# Antibody Fv mutations against a Thermoactinomyces RHS repeat protein

Target, an RHS repeat protein from Thermoactinomyces (possibly a single domain): MARRKTADGNMTFNRYNGAGDLVERDIFDKNGNLLYSYLYTYDNKGRITSVTETDGTNPPKTTSYEYDALDQLTKETRPDGTVIQIPFCIALYIMISGTCG

Starting Fv, with its heavy chain (HC) and light chain (LC) each numbered sequentially: VH: DVQLQESGPSLVKPSQTLSLTCSVTGDSIGHGRWSWIRKFPGNRLEYMGYVNIDGTPDYNPSLKSRISITRDTSKNQYYLDLNSVTTEDTATYYCANRYPFYWGQGTLVTVSA VL: DIVLTQSPATLSVTPGNSVSLSCRASQSGDFEPHWYQQKSHESPRLLIKFTDFLNSGIPSRFSGSGSGTDFTLSINSVETEDFGMYFCQQIGYEPYTFGGGTKLEIK

The predicted pose of the binder on its target:
């Protein structure tokens, strides 16, 4: 776990698995109090399959992802259980810019 | 305020399993990371491991073959099981959050025939 | 494992004087040690988070500093209530490890 200080004085601590994938990111304020924490899971091909977020106060929220044989994102399952099927044409752009529609 | 309280036997026989419970009040254990730390005679502290937000454990490699840390969010409790104990496992056992910022009161467990 | 070596093992001080307690890591890294005080028959008390962040409720006479492998807990104008054991802890590399402690005793 390594410290990284941001411009606003917050600190980020990262933990990695043996393959070098980021599995945990903790963000602390300048006084050392936890602001946010993220947990990541991966499949055998190194693609993100879930992100779990907490602010230390509210119940953790998990978003899950599924992929097709061409490594394209096809499905997102949100913390409330809502499933979003992602068309092939914009799967990459949803990670960066928005929804297909 | 978050409070942590250890409970369990104070005496365990060698080769048996040491089992402790931590009861947490003032916060939901499903929202945080919870650890076990022990202090040996002679003031040496050892971080044994913790259970993560998603319920998965992370153990000190020195204990990996013998330790289990689990939780029950409905009871707001988490647990330590340490198998095959010897007299060298005699220590004061503390529950705590991961870093830790908060410690329980500690419970002395003696391993003796 | 990261070994934290605390020195001195015992430090005797007259109340009113200032002291520094050393914590040295066995290898370089971005360590952000915590510091704890523990009195007899009590749980450890968090003093300093992440090298230099004073924990809420801790008197300002306590401070932390350091980088690389060398870290320091400083107590300005020691009071009689400050005696006890002091431990450093690293959380930069798993498994998390503690130093062997420094006993602060009042001369």
């Amino acid at each position: 776990m390594a410290r990284r200080k941001t411009a606003d004085g917050n600190m980020t601590f990262n933990r990695y698995n043996g393959a070098g994938d980021l599995v945990e990111r903790d963000i602390f304020d300048k006084n050392g109090n936890l602001l946010y924490s993220y947990l990541y899971t991966y499949d055998n091909k190194g693609r993100i399959t879930s992100v779990t977020e907490t602010d230390g106060t509210n119940p953790p929220k998990t978003t899950s992802y599924e992929y097709d044989a061409l490594d394209q994102l096809t499905k997102e399952t949100r913390p409330d259980g809502t499933v979003i099927q992602i068309p092939f044409c914009i799967a990459l752009y949803i990670m960066i810019s928005g929804t297909c529609g | 305020d978050v409070q942590l309280q250890e409970s369990g036997p104070s005496l365990v026989k060698p080769s048996q399993t040491l089992s402790l419970t931590c009861s947490v009040t003032g916060d939901s254990i499903g929202h945080g990371r919870w650890s076990w730390i022990r202090k040996f005679p002679g003031n040496r502290l050892e971080y044994m491991g913790y259970v993560n937000i998603d319920g998965t454990p992370d153990y000190n490699p020195s204990l990996k073959s013998r330790i289990s840390i689990t939780r029950d969010t409905s009871k707001n409790q988490y647990y330590l099981d340490l198998n095959s104990v010897t007299t060298e496992d005699t220590a004061t056992y503390y529950c705590a959050n991961r870093y830790p910022f908060y410690w329980g009161q500690g419970t002395l467990v003696t391993v003796s025939a | 494992d990261i070994v934290l070596t605390q020195s001195p093992a015992t430090l005797s001080v007259t109340p009113g004087n200032s002291v520094s307690l050393s914590c040295r890591a066995s290898q370089s890294g971005d360590f952000e040690p915590h510091w704890y005080q523990q009195k007899s028959h009590e749980s450890p008390r968090l003093l300093i988070k992440f090298t230099d962040f004073l924990n809420s409720g801790i008197p300002s006479r306590f401070s932390g500093s350091g980088s690389g492998t060398d870290f320091t807990l400083s107590i300005n104008s020691v009071e009689t209530e400050d005696f006890g054991m002091y431990f450093c802890q690293q959380i930069g590399y798993e498994p998390y490890t503690f130093g062997g402690g420094t006993k602060l005793e009042i001369k």

All structures and all gains, losses and neutral effects described here were computed, not measured.

## HC D54L

Predicted affinity rose with HC D54L, in CDR-H2. The aspartate had rested against target L39, and leucine kept that contact while reaching target T52. An aliphatic side chain probably suits this largely nonpolar strand surface better than a carboxylate. Elsewhere, HC Y50 gained a hydrogen bond to target E24, while the salt bridges from HC R98 to target D26 and from LC E94 to target R15 were lost. This design became the running best.

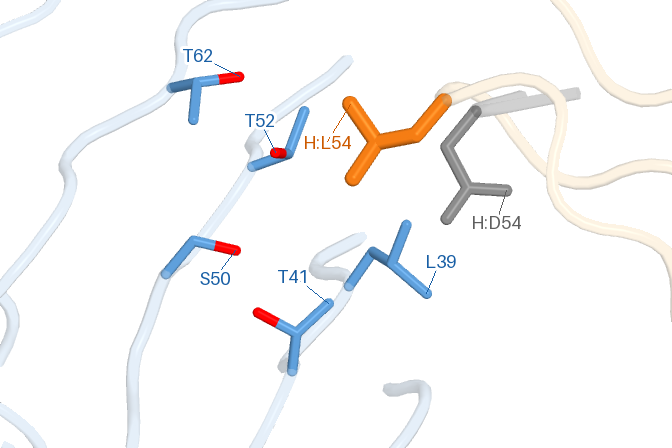
HC D54L near target L39 and T52, with the old side chain gray, the new one orange and target residues blue. Throughout, dashed lines are the polar contacts of just the one model drawn; the text counts only contacts that most of the models share.

## HC D27E, HC Y99P and LC E32D

Combining HC D27E (CDR-H1), HC Y99P (CDR-H3) and LC E32D (CDR-L1) sharply reduced predicted binding, and the complex could not be modelled reliably. HC D27 had only grazed the target, but HC Y99 had hydrogen-bonded to target D26 and leaned on F28, and LC E32 had lain against target R3 and F13. Proline removes the phenol and constrains the backbone, making it a plausible culprit, although the mutations were not separated.

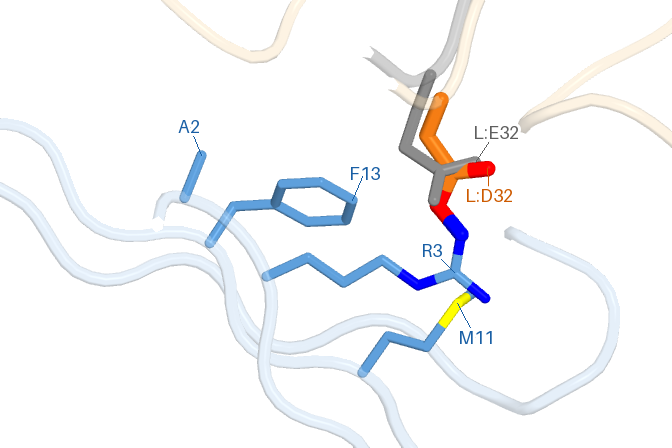
LC E32D beside target R3, M11 and F13.

## HC H31Y

HC H31Y, in CDR-H1, left predicted binding essentially unchanged. Histidine had lain along the target's T57–P59 loop and hydrogen-bonded to the backbone of T57. Tyrosine gave up that bond but extended to target P60, and the main-chain bond to target T54 survived. The extra ring contact may have offset the polar loss. Histidine was retained.

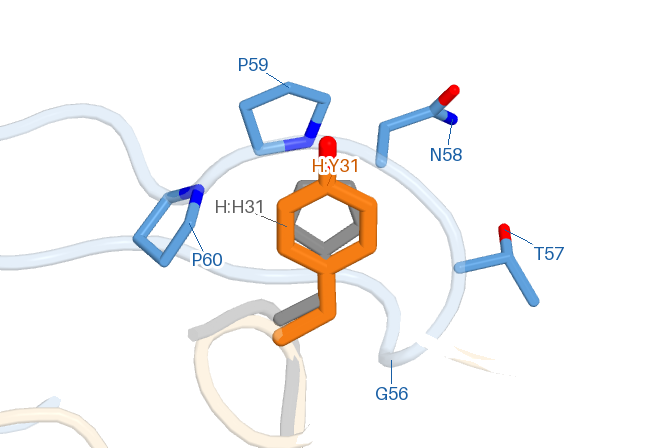
HC H31Y along the target loop from G56 to P60.

## HC R98Q

With HC R98Q in CDR-H3, predicted affinity fell steeply. Arginine had formed a salt bridge with target E24, despite sitting close to the like charge of target R15. Glutamine only brushed target F28 and L34, and the Fv shifted, costing HC R33 its hydrogen bond to target S37. The positive charge seems to help anchor the Fv on this acidic patch.

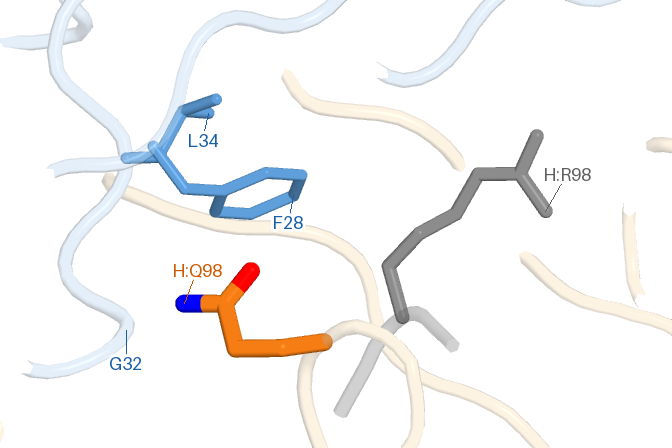
HC R98Q near target F28, G32 and L34, with the old binder laid onto the new pose.

## HC Y50L

Predicted binding was reduced by HC Y50L, in CDR-H2. Tyrosine had hydrogen-bonded to target R15 and E24, whereas the shorter, nonpolar leucine made no lasting contact. The pose moved, and HC H31 slipped away from target T54, N58 and P59. Leucine worked at HC 54, but these charged neighbours apparently call for a hydrogen-bonding group.

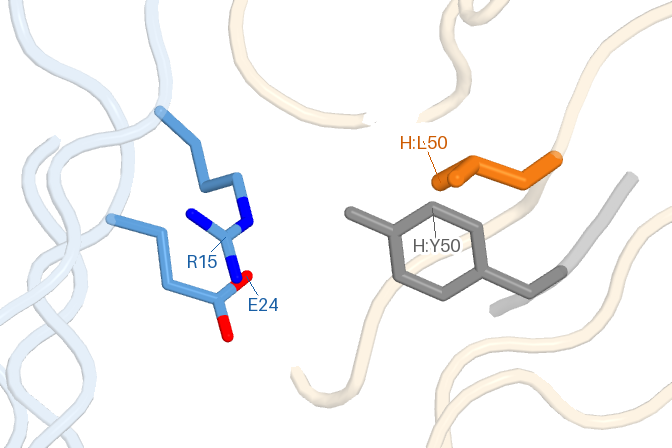
HC Y50L beside target R15 and E24.

## LC F50P

LC F50P, in CDR-L2, caused a large fall in predicted affinity and left no trustworthy model of the complex. Phenylalanine had nestled among target M11, F13, F28 and G32, a hydrophobic patch well matched to an aromatic ring. Proline would cover much less of it and might also distort the CDR.

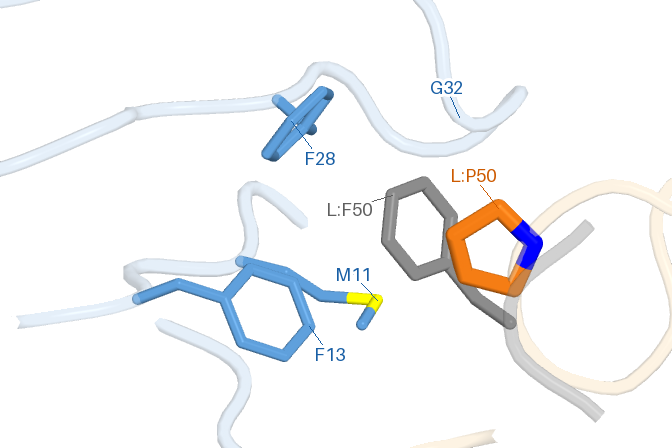
LC F50P near target M11, F13, F28 and G32, with the variant laid onto the earlier design's pose.

## LC F53Y

Adding a hydroxyl through LC F53Y, also in CDR-L2, made no appreciable difference to predicted binding. Both rings touched target M11 and the K30–G32 loop, and the hydroxyl found no hydrogen-bonding partner on the target. Nearby, LC K49 gained a bond to the backbone of target N31, without evident benefit. The running best kept phenylalanine.

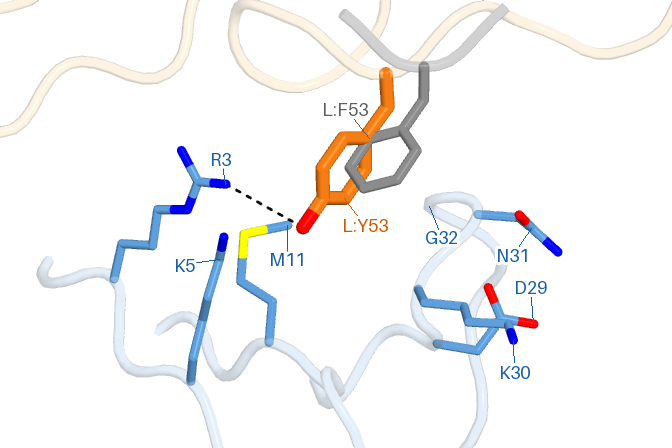
LC F53Y beside target M11, K30, N31 and G32.

## HC I53H, LC K49V and LC F53D

When HC I53H (CDR-H2), LC K49V (framework) and LC F53D (CDR-L2) were made together, predicted affinity fell heavily and no dependable pose emerged. HC I53 had contacted target L39, T52, T54 and P60. LC K49 had hydrogen-bonded to target N33 and the G32 backbone, and LC F53 had covered target M11. The design put polar groups at hydrophobic contacts and removed a hydrogen-bond donor, so any of these mutations could have contributed.

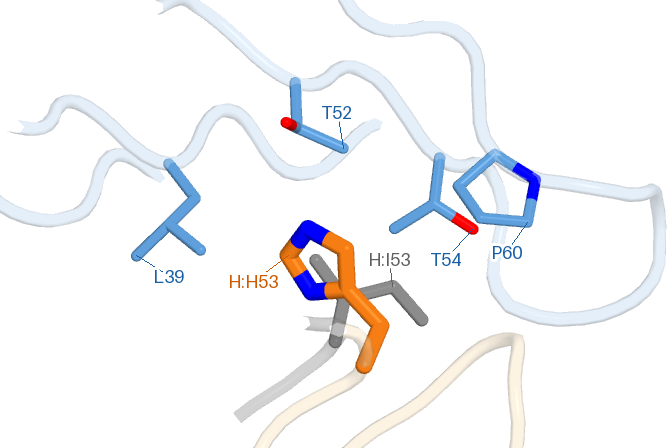
HC I53H near target L39, T52, T54 and P60, with the variant laid onto the earlier design's pose.

## HC R33Y

The CDR-H1 mutation HC R33Y reduced predicted binding. Arginine had formed salt bridges with target E24 and D26 and a hydrogen bond with S37. Tyrosine still hydrogen-bonded to E24 and S37 but lost D26, and HC Y50 lost its bonds to target R15 and E24. Neutral hydrogen bonds appear to be a poor substitute for a cation facing these carboxylates.

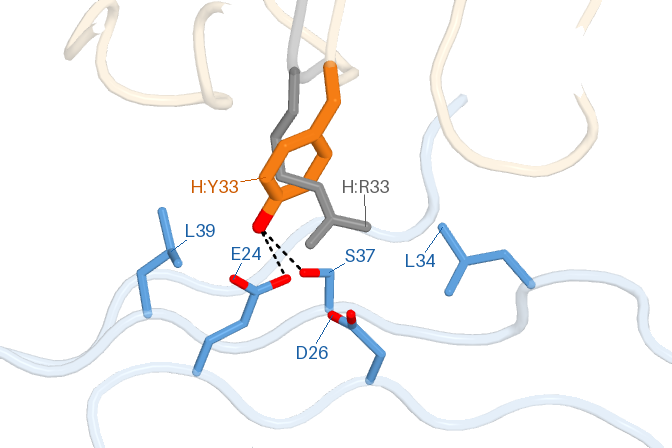
HC R33Y among target E24, D26 and S37.

## HC L54F

Predicted affinity fell a long way with HC L54F, in CDR-H2. Phenylalanine touched target L39 and T52 just as leucine had, so its own contacts did not explain the loss. Around it, HC N52 lost target L39 and HC Y50 lost target E24, although HC R98 regained its salt bridge to target D26. The ring may be too bulky for the loop to seat well, so leucine's advantage was probably a matter of shape as well as hydrophobicity.

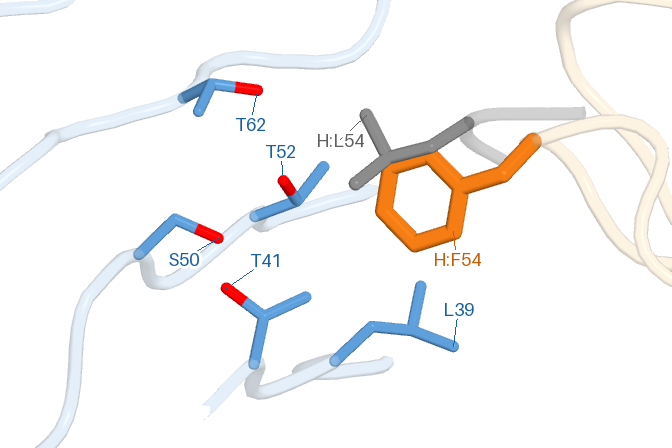
HC L54F near target L39, T41 and T52.

## HC D58A

Trimming CDR-H2 with HC D58A reduced predicted binding. Aspartate had formed a salt bridge with target R15, and alanine had no stable contact with the target. HC Y50 also lost its hydrogen bond to R15, which suggests that the carboxylate helps hold that arginine in place. New contacts between LC D30 and the target's N-terminus did not compensate.

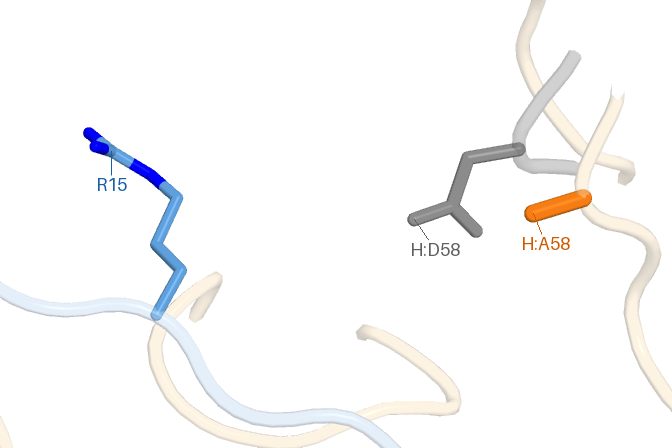
HC D58A opposite target R15.

## HC I53V, LC F53I and LC E94D

Together, HC I53V (CDR-H2), LC F53I (CDR-L2) and LC E94D (CDR-L3) improved predicted binding. HC V53 kept only target T54 from the isoleucine's contacts, and LC I53 held target M11 and N31 while releasing K30 and G32. LC D94 formed a salt bridge with target R15, which the glutamate had merely touched in the running best. LC K49 also gained a bond to the backbone of target N31.

The restored ion pair is an attractive explanation, but no mutation here was tested alone. All three were carried forward as the new running best.

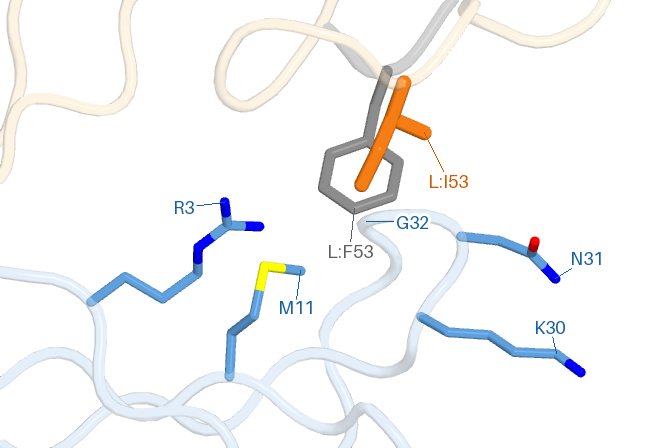
LC F53I beside target M11, K30, N31 and G32.

## HC H31Y on the updated background

Tried on the new running best, HC H31Y again left predicted binding about the same. As before, tyrosine traded the hydrogen bond to the target T57 backbone for contact with P60, and this time HC V53 also lost target T54. The target loop seemed to accept either ring, and histidine stayed.

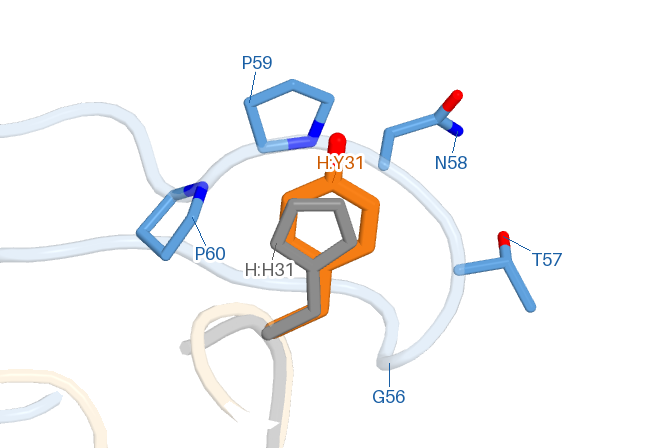
HC H31Y against target T57, N58, P59 and P60.

## HC D27E, HC Y99L and LC F50T

Predicted binding was greatly reduced by the combination of HC D27E (CDR-H1), HC Y99L (CDR-H3) and LC F50T (CDR-L2). HC 27 went from marginal contact to none that persisted. HC L99 still touched target F28 but could not replace the tyrosine's hydrogen bond to target D26, and LC T50 let go of the hydrophobic patch. The Fv shifted, and LC E32 lost target R3. Removing the aromatic rings probably did the damage, though the blame cannot be divided.

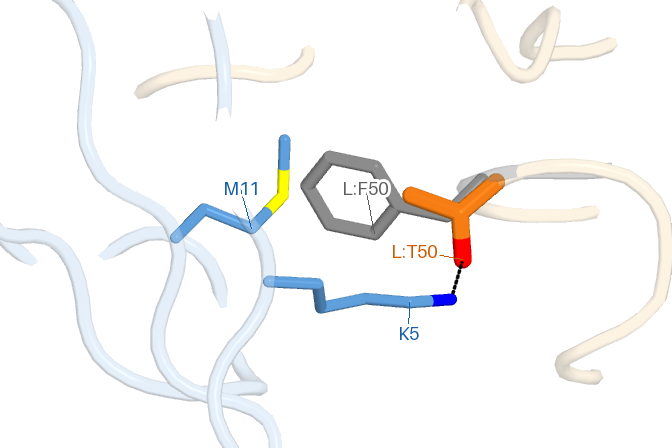
LC F50T near target K5 and M11, with the old binder laid onto the new pose.

## LC F31I

LC F31I, in CDR-L1, had no clear effect on predicted affinity. Neither phenylalanine nor isoleucine engaged the target consistently, so the swap had little to gain or lose at the interface. It was not kept.

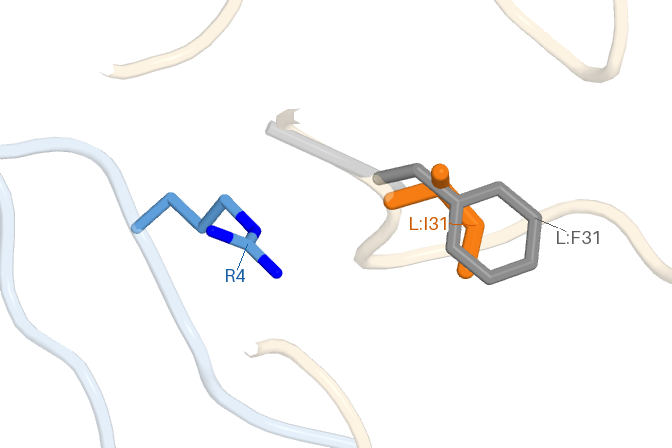
LC F31I with target R4 nearby.

## LC G29V

Predicted binding was likewise unchanged by LC G29V. This CDR-L1 position stayed clear of the target with either residue, and the loop apparently tolerated a branched side chain in place of glycine. The running best stood.

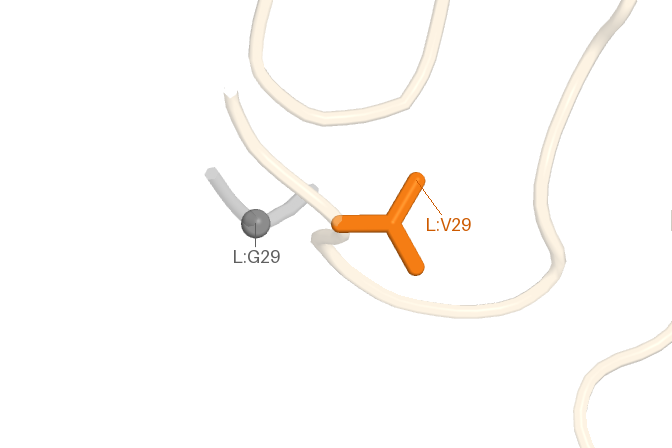
LC G29V, with no target residue close enough to be drawn.

## HC D58E

Lengthening the CDR-H2 acid with HC D58E left predicted affinity level. Glutamate preserved the salt bridge to target R15 and added some side-chain packing against it. Set beside the loss with alanine, this suggests that charge matters more than length here. Aspartate was retained.

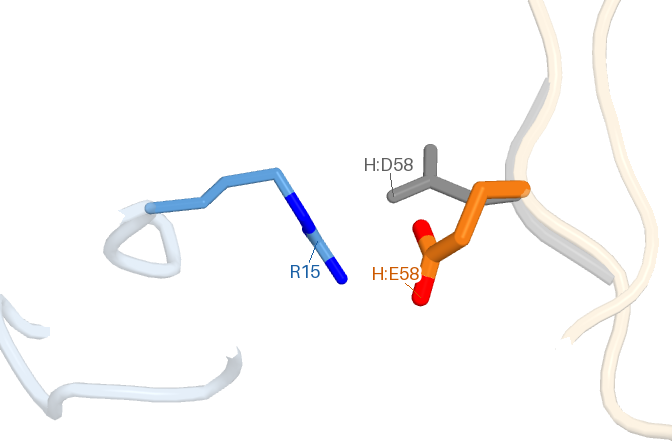
HC D58E opposite target R15.

## LC E32L

With LC E32L in CDR-L1, predicted binding held steady. Leucine lay against target R3 and F13 as glutamate had, but lacked its salt bridge to R3. Either that ion pair contributed little or better nonpolar contact made up for it. The mutation was not adopted.

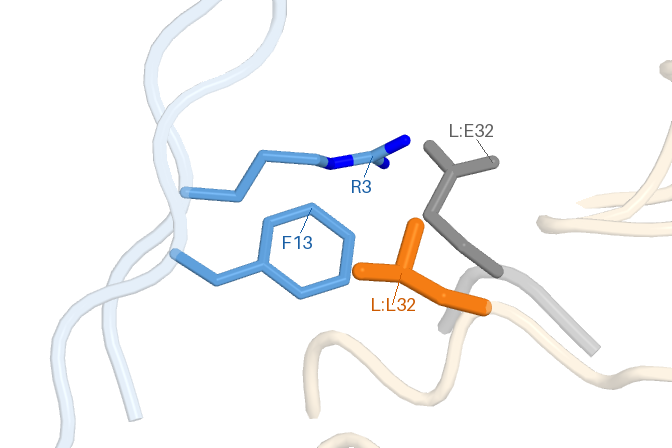
LC E32L beside target R3 and F13.

## The final design and what the target wants

The best design overall carried HC I53V, HC D54L, LC F53I and LC E94D. Its predicted binding was greatly improved over the starting Fv, and its interface was modelled with moderate confidence.

Final sequence: VH: DVQLQESGPSLVKPSQTLSLTCSVTGDSIGHGRWSWIRKFPGNRLEYMGYVNVLGTPDYNPSLKSRISITRDTSKNQYYLDLNSVTTEDTATYYCANRYPFYWGQGTLVTVSA VL: DIVLTQSPATLSVTPGNSVSLSCRASQSGDFEPHWYQQKSHESPRLLIKFTDILNSGIPSRFSGSGSGTDFTLSINSVETEDFGMYFCQQIGYDPYTFGGGTKLEIK

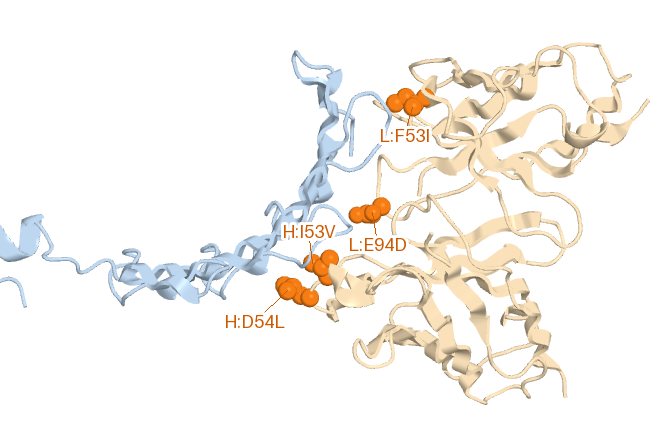
The whole final complex, with the target pale blue, the binder pale orange and side chains that differ from the start as orange spheres.

The predictions favor matching the charges on the target's strands. Target E24 and D26 want arginine at HC 33, and E24 also pairs with arginine at HC 98. Target R15 wants an acid of either length at HC 58, with tyrosine at HC 50 hydrogen-bonding to both R15 and E24. Aspartate at LC 94 may help further.

On the nonpolar surfaces, the models favor leucine at HC 54 against target L39, and phenylalanine at LC 50 against target M11, F13 and F28. Tyrosine at HC 99 and lysine at LC 49 look worth keeping, though they were changed only in combinations. Medium-sized aliphatic residues suited position 53 of both chains in the best design. HC 31 and LC 29, 31 and 32 tolerated the single substitutions tried, with no predicted gain.

The predictions argue against neutralizing HC R33, R98 or D58, replacing HC Y50 with leucine, putting an acid or a bulky ring at HC 54, or stripping the aromatic side chain from LC 50.